# A minibinder on the helices of a picobirnavirus protein

The surface covered by this binder was mostly helical: a long stretch of aliphatic and aromatic side chains, with a cluster of acidic residues toward one end. It belonged to the putative ORF1 protein of marmot picobirnavirus.

The target sequence was: MELRVLTKTSQTKTHCTLPSHVRLIGMRIEQCVRKEVTMTSNQIAYWTLQETKRSNKQREREDKRSHRANEAISSGNLAEQIRSHKAEEQIDISKLSETARHNQAQEGISSTDLNIKAAAQQETERSNKQQELYQSLNLNEKKYADDIQKAYNDAMVKIKQQEVNAKDELTDSQYDYYEKQVEKMTEDINKMWAQYETDKTLGSLSLIEKLINDLIKLYPQVKGGMG

The starting binder, 86 residues long, was: MRRDDDDDDDDDRFRRRRPRRPRRRSAAIDAVYAFIIALLEASKGSDDEEQRPVVEQVKPILSKFLALLRAFLRMMRDRSRKRRIS

The two are predicted to dock like this:
């Protein structure tokens, strides 16, 4: 039945709807059409039911395709939302990690800088104290050299004045002994300086300390003679 | 400790002259001796570059001090020999 309507190109319609002179024959054509309609009143009911069944099945197929398409869109949208949220989480984690790394690096730089500044301040303080000592010693060096020369000159005057009254004078042998000791110390100093000038090592400082210790033993004995 | 001794001179009859002044010749030599020791002690515990100026200052002072001691002892020996001959 629907195939006859679907094929409406020729079989039923073509026969009934032919050329324009059909108007003059219209009663026969209307009779054919009415006969078909009248005879098909039960056929119309049958065709209507079949068309309703076809339309219902077509709508069911369309509804299934529409539901499947909507499910696919919803699934795709959900998958994109999940991907987007995971991407945002990774970006946020990366930003937090970089901020933490930067803060740790900055704290390390600040701690190192403070340690460097503290060490530099300690060295500055040590250097300043040493400079003050050298300035004090330099100011006193000429004074002590002049005091030594004056002490020698005064001793010479005293010796000339006391030559007749040498009450606390040492014996000749004692003066010879002490002169030889001082001469040995002078030779040791000259030897130390010669070696120091050659190699510029400060090992000679310990030798100077030894000579000063020897002088500590000697000077009180000589001092009694000097007055 | 200062030359407040001038104020003491106003009362010389009551205040005996203090013996501390006759010892200046020995005190000057003692002061140079103590200075040499202090110079070396100040250089201890320093690195080599900080010790070098100190060592270079000590040598001329110590050498001059020993030269004076040697000259003094030689002169006293010669004086002692002359007295025994005469």
């Amino acid at each position: 039945m629907e195939l006859r309507v679907l094929t409406k190109t020729s079989q039923t319609k073509t026969h009934c709807t032919l050329p324009s002179h059909v108007r003059l024959i219209g009663m026969r054509i209307e009779q054919c059409v009415r006969k078909e309609v009248t005879m098909t009143s039960n056929q119309i009911a049958y065709w209507t039911l079949q068309e309703t069944k076809r339309s219902n099945k077509q709508r069911e197929r369309e509804d299934k395709r529409s539901h499947r398409a909507n499910e696919a869109i919803s699934s795709g949208n959900l998958a994109e939302q999940i991907r987007s949220h995971k991407a945002e989480e990774q970006i946020d984690i990366s930003k937090l990690s970089e901020t933490a790394r930067h803060n740790q690096a900055q704290e390390g730089i600040s701690s190192t800088d403070l340690n460097i500044k503290a060490a530099a301040q300690q060295e500055t303080e040590r250097s300043n104290k040493q400079q003050e000592l050298y300035q004090s010693l330099n100011l006193n060096e000429k004074k002590y050299a002049d005091d030594i020369q004056k002490a020698y000159n005064d001793a010479m005057v005293k010796i000339k004045q006391q030559e007749v009254n040498a009450k606390d004078e040492l014996t000749d042998s004692q003066y010879d002994y002490y002169e030889k000791q001082v001469e040995k110390m002078t030779e040791d100093i000259n030897k130390m300086w010669a070696q120091y000038e050659t190699d510029k090592t400060l090992g000679s400082l310990s030798l100077i300390e030894k000579l000063i210790n020897d002088l500590i033993k000697l000077y009180p004995q000589v001092k009694g003679g000097m007055g | 400790m200062r030359r407040d001794d001038d104020d003491d001179d106003d009362d010389d009859r009551f205040r005996r002259r203090r013996p501390r002044r006759p010892r200046r010749r020995s005190a000057a030599i003692d002061a140079v001796y103590a200075f040499i020791i202090a110079l070396l002690e100040a250089s201890k515990g320093s690195d080599d570059e900080e010790q070098r100026p100190v060592v270079e200052q000590v040598k001329p002072i110590l050498s001059k001090f020993l030269a004076l001691l040697r000259a003094f002892l030689r002169m006293m020996r010669d004086r002692s020999r002359k007295r025994r001959i005469s």

Binder helices 2 and 3 lay along this surface, with the arginines late in helix 3 facing the target's E169, D172, D176, E179 and E183. Throughout, residues numbered above 100 belong to the target, and the rest to the binder.

Nothing was measured in a lab: the structures were predicted, and each effect was judged from the computed interface. Every mutant was built on the running best and compared with it.

## 1. R25Y and L66N

R25Y in a binder loop, together with L66N in helix 3, ranked far worse. R25 had no lasting contact, whereas L66 had rested against the target's V182 and M185. The mutant could not be placed reliably. A polar amide probably suited that greasy patch poorly, though neither swap was tested alone.

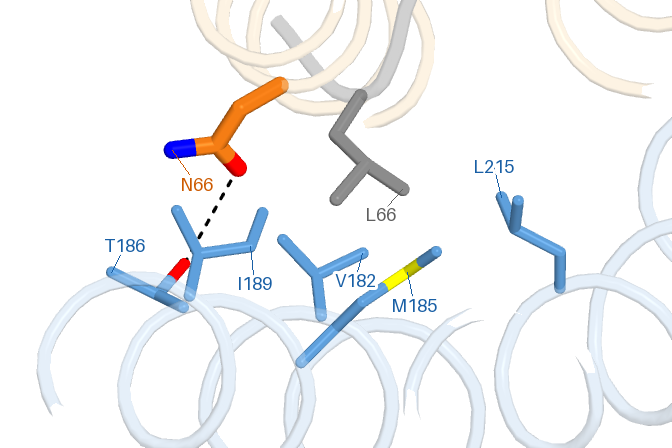
L66N near target V182, M185 and T186, with the old side chain gray, the new one orange and target residues blue. Here and below, any dashes link polar atoms that lie close in one sampled model; only those that persist from model to model count as bonds in the text.

## 2. R74N

The helix 3 swap R74N was predicted to be severely damaging. Arginine had formed a salt bridge with the target's E179, and with asparagine no trustworthy complex emerged. A short, neutral side chain presumably lacked both the reach and the charge for this acidic surface.

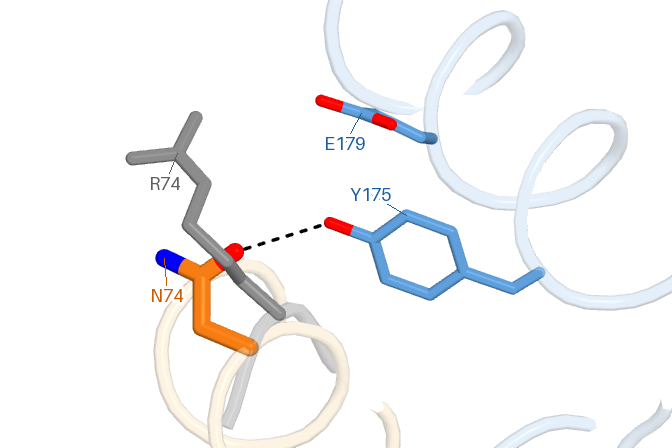
R74N beside target Y175 and E179.

## 3. Q51V

With Q51V, early in helix 3, predicted affinity increased. Valine touched the same target leucines as glutamine, L202 and L205, and its nonpolar side chain plausibly matched them better. Elsewhere, binder K64 gained contact with I148, while R79 stopped leaning on I159. This mutant became the running best.

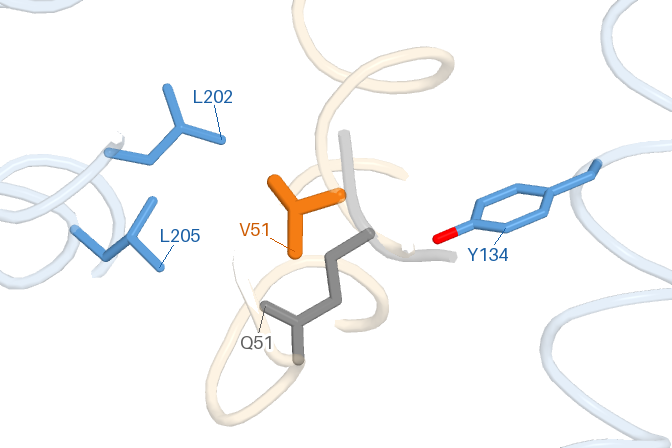
Q51V among target Y134, L202 and L205.

## 4. I36L

I36L, in helix 2, ranked worse. Isoleucine had only grazed the target's L215, while leucine settled against I212. Other contacts appeared, but binder D30 lost its hydrogen bond to Y219, V32 left Y144, and L39 left L137. Moving a side-chain branch may have disturbed how the whole helix sat.

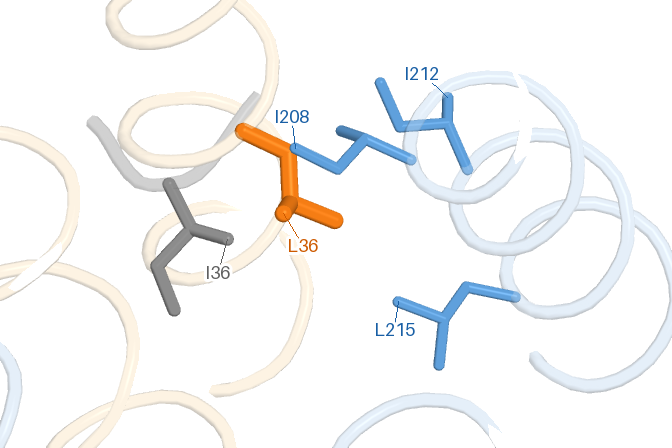
I36L near target I208, I212 and L215, with the old binder overlaid on the new pose.

## 5. R77A

Predicted affinity decreased sharply with R77A in helix 3. Arginine had lain against the target's Y175 and D176 and formed salt bridges with D176 and E179. The alanine mutant had no dependable placement, suggesting that the charge, the long side chain or both mattered here.

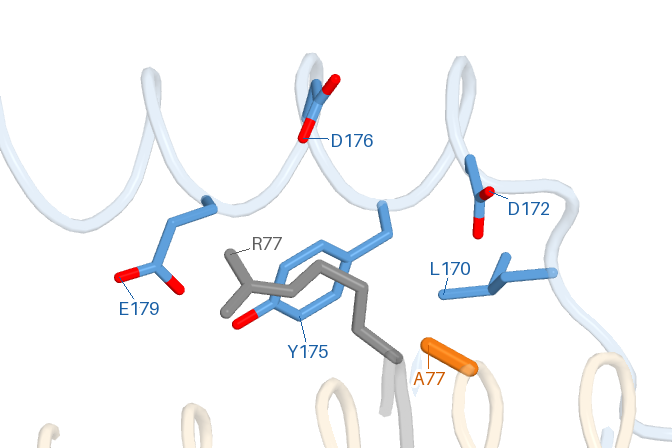
R77A facing target Y175, D176 and E179.

## 6. V54I and E56D

The helix 3 pair V54I and E56D was predicted to be damaging. V54 had contacted the target's Y134, whereas isoleucine merely brushed L137. E56 had touched W193 and hydrogen-bonded to Y196, which aspartate, one carbon shorter, scarcely reached. Farther away, binder R79 and R83 lost their salt bridges to E169. Both swaps kept the chemistry but changed the length, and either could have been responsible.

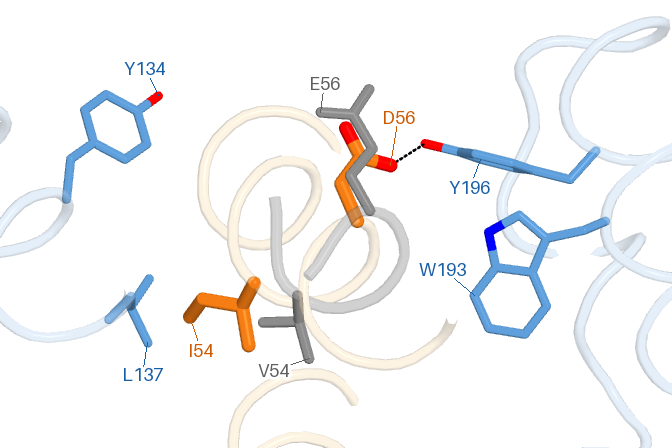
V54I and E56D with target Y134, L137, W193 and Y196.

## 7. A34F and I37F

The helix 2 pair A34F and I37F was predicted to be advantageous. A34 had lacked a regular partner, but the new ring reached the target's S136, L137 and Y144. Position 37 moved from L215 to I212.

The binder shifted as well, bringing its S26 against Y219, A27 against D147 and A28 against I148, while giving up contacts that included the D30 hydrogen bond to Y219. The rings probably covered more nonpolar surface, although their contributions could not be separated. Both joined Q51V in the running best.

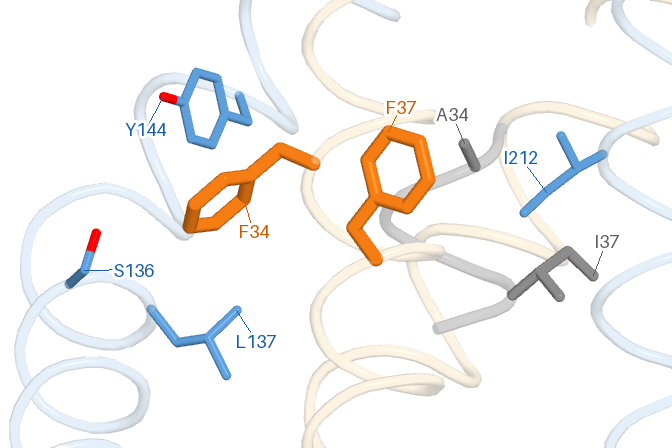
A34F and I37F with target S136, L137, Y144 and I212, with the old binder overlaid on the new pose.

## 8. S26T

S26T, in the loop before helix 2, ranked far worse. Serine had hydrogen-bonded to the target's Y219 and the backbone of G227. Threonine kept the hydroxyl but held no stable contact, and binder F34, L39 and L40 lost some packing too. Its extra methyl group may have prevented the close approach those bonds required.

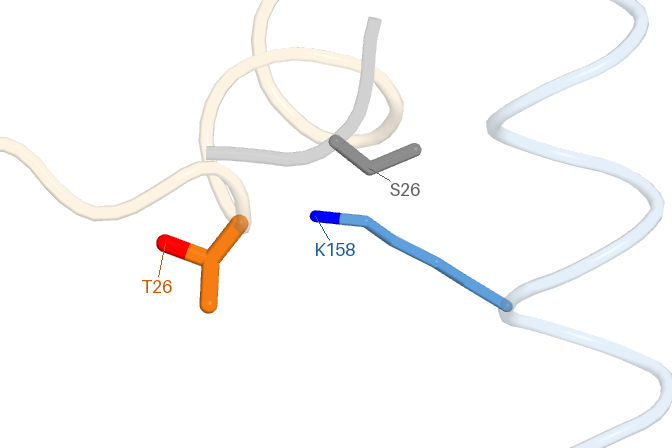
S26T with target K158, with the old binder superimposed on the new pose.

## 9. L66T and L73H

Combining L66T and L73H in helix 3 greatly decreased predicted affinity. L66 had spanned the target's V182, M185 and T186, of which threonine retained only T186. L73 had nestled among Y175, Y178, E179 and V222, while histidine met Y178 and V182. Either swap could have carried the cost, but as with L66N, a more polar residue seemed a poor substitute for leucine.

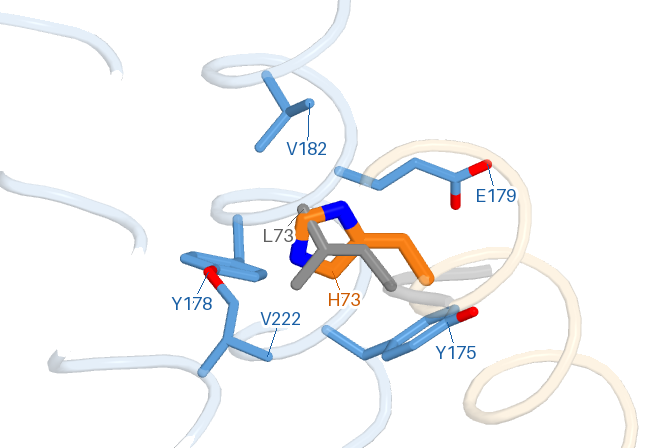
L73H among target Y175, Y178, E179, V182 and V222.

## 10. D30N and Q57R

The mutant carrying D30N in helix 2 and Q57R in helix 3 ranked better. Position 30 had no persistent contact just before or after the swap. Arginine at 57 preserved glutamine's hydrogen bond to the target's N138, added a salt bridge to E141, and lay along L137, N138 and E141. That made Q57R the likelier contributor, though it was never isolated. Both swaps entered the running best.

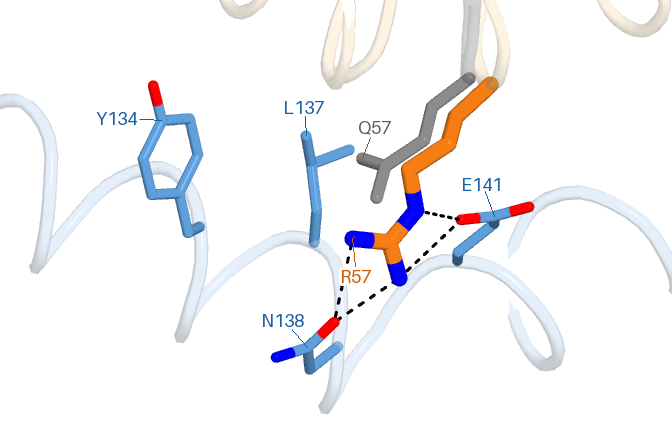
Q57R beside target L137, N138 and E141.

## 11. Y33L and V55K

Y33L in helix 2 with V55K in helix 3 was predicted to be highly damaging. Y33 had touched the target's L215, and V55 had sat among W193, Y196 and L202. No reliable arrangement was found for the mutant. Putting a charge into that hydrophobic cluster was a plausible cause, but so was losing the tyrosine ring.

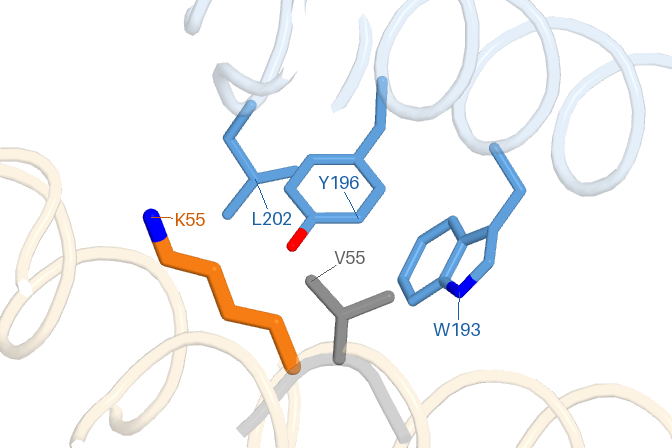
V55K among target W193, Y196 and L202.

## 12. R52D and M76L

R52D and M76L, toward opposite ends of helix 3, ranked far worse. R52 had rested on the target's Y196 and paired with E197, despite the positive K200 nearby. Aspartate hydrogen-bonded to Y196 but lost the salt bridge. At 76, leucine kept Y175 and let go of I159. The binder shifted, and its I29, V32 and Y33 lost contacts. Reversing the charge near E197 may have contributed.

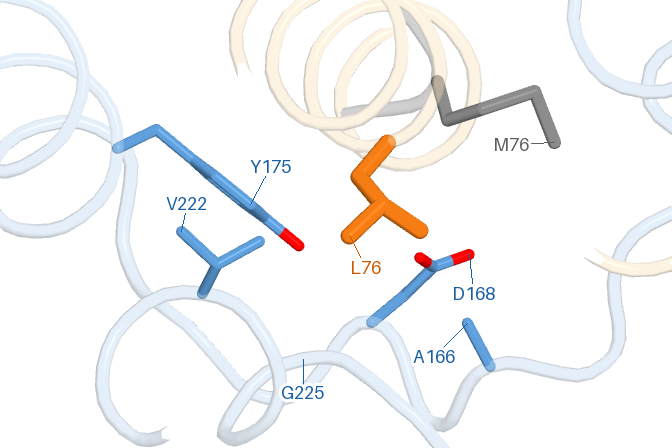
M76L near target Y175, V222 and G225, with the old binder overlaid on the new pose.

## 13. R52N and M75L

Predicted affinity decreased with R52N and M75L in helix 3. Asparagine hydrogen-bonded to the target's Y196 but could not replace the salt bridge to E197. Leucine retained methionine's partners, M156 and I159, while binder I29 and Y33 slipped off L215. The contacts pointed toward position 52 without proving it responsible.

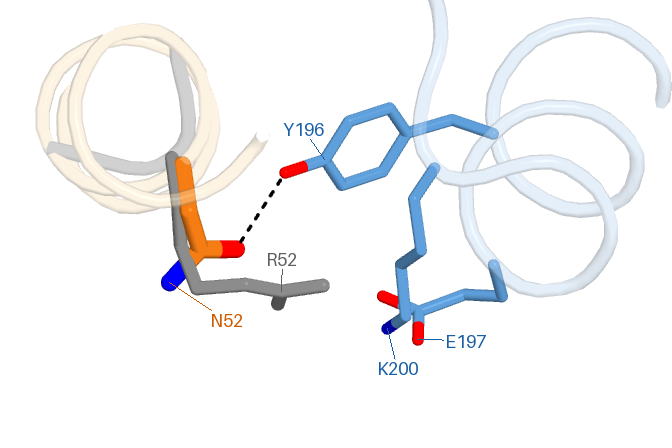
R52N beside target Y196, E197 and K200.

## 14. K64S

K64S, midway along helix 3, was predicted to be strongly damaging. Lysine had hydrogen-bonded to the target's Q149, whereas serine found no consistent partner. Binder V32 and F35 also left I148, and Y33 left L215. Lysine's long reach may have helped hold both helices in position.

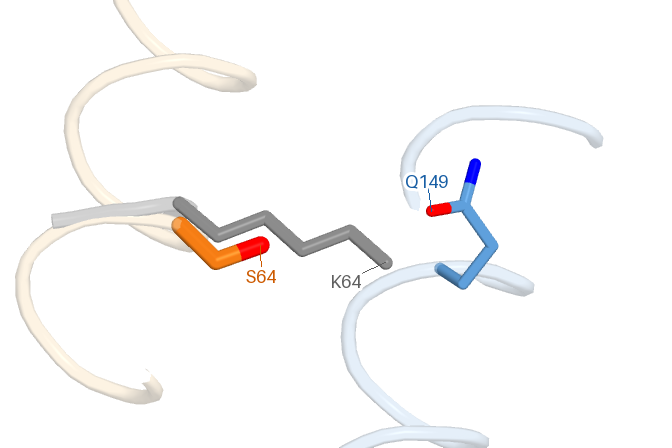
K64S beside target Q149.

## 15. S80A

S80A, late in helix 3, was predicted to be tolerated, ranking about the same. Serine had touched the target's D172 and hydrogen-bonded to its backbone. Alanine fitted against T171, D172 and Y175, perhaps making up for the lost bond. The running best kept serine.

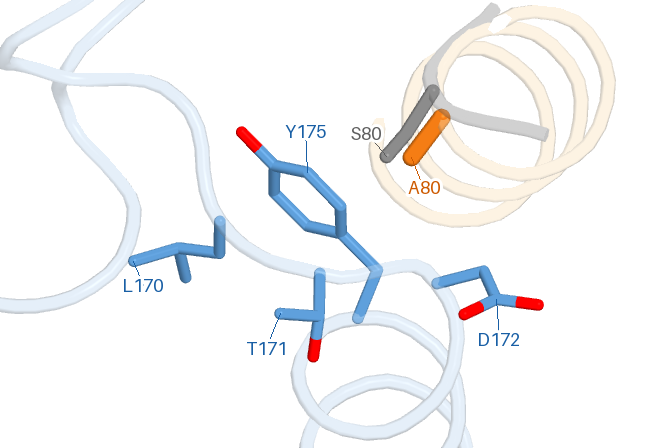
S80A near target T171, D172 and Y175.

## 16. R52D and V58I

Pairing R52D with V58I in helix 3 decreased predicted affinity steeply. Aspartate again hydrogen-bonded to the target's Y196, with no bridge to E197, and binder E56 now sat close to that same negative charge. Neither residue at 58 engaged the target consistently, while helix 2 traded contacts at I148 and L215 for L205 and E209. Poor charge matching around E197 was a reasonable inference, although V58I could have acted indirectly.

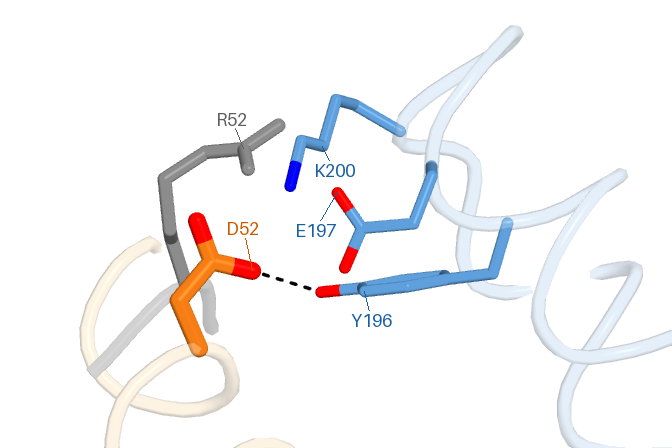
R52D beside target Y196, E197 and K200.

## 17. R52D and V55K

Together, R52D and V55K in helix 3 ranked far worse. They removed the arginine that paired with the target's E197 and the valine tucked against W193, Y196 and L202. The predicted complex was too uncertain to reveal new contacts. The result agreed with earlier mutants carrying either swap, though neither was ever tried alone.

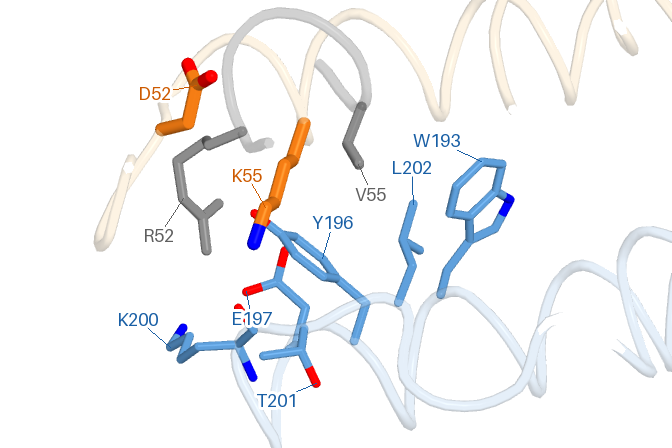
V55K and R52D near target W193, Y196, E197 and L202, with the mutant overlaid on the earlier design's pose.

## The final design

The overall best was mutant 10, carrying D30N, A34F, I37F, Q51V and Q57R. It ranked far better than the start, and its interface was predicted with confidence.

Its sequence was: MRRDDDDDDDDDRFRRRRPRRPRRRSAAINAVYFFIFALLEASKGSDDEEVRPVVERVKPILSKFLALLRAFLRMMRDRSRKRRIS

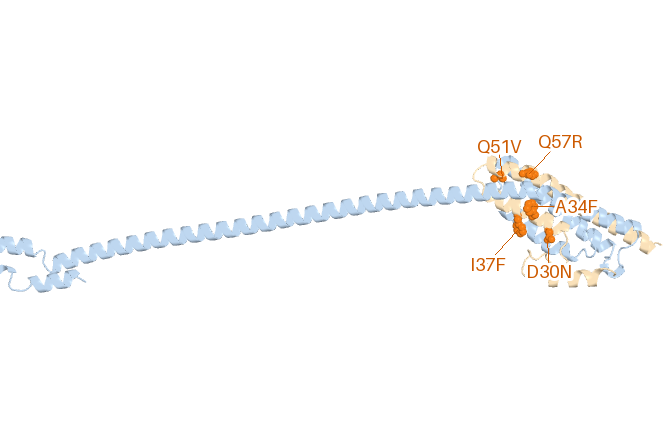
The whole final complex, with the target pale blue, the binder pale orange and side chains that differed from the start as orange spheres.

## What this target wanted

The predictions favored a long hydrophobic face. On binder helix 3, that meant valines at 51 and 55 near the target's Y196 and L202, and leucines at 66 and 73 along the stretch from Y175 to T186. F65 and F72 also packed broadly, though they were never varied. On helix 2, phenylalanines at 34 and 37 were favored as a pair, facing L137, Y144 and I212.

Around that face, the predictions favored long, positive side chains. Single swaps supported R74 and R77 at the target's acidic cluster and K64 at Q149. Paired swaps suggested the same for R52 at E197 and R57 at E141. Small residues had places too: serine at 26 beside Y219, and either serine or alanine at 80.

The changes to avoid, by these predictions, were trimming or reversing those positive residues and putting polar or charged groups into the hydrophobic face. Even conservative swaps such as S26T and I36L ranked lower, so a side chain apparently had to match this target in shape as well as chemistry.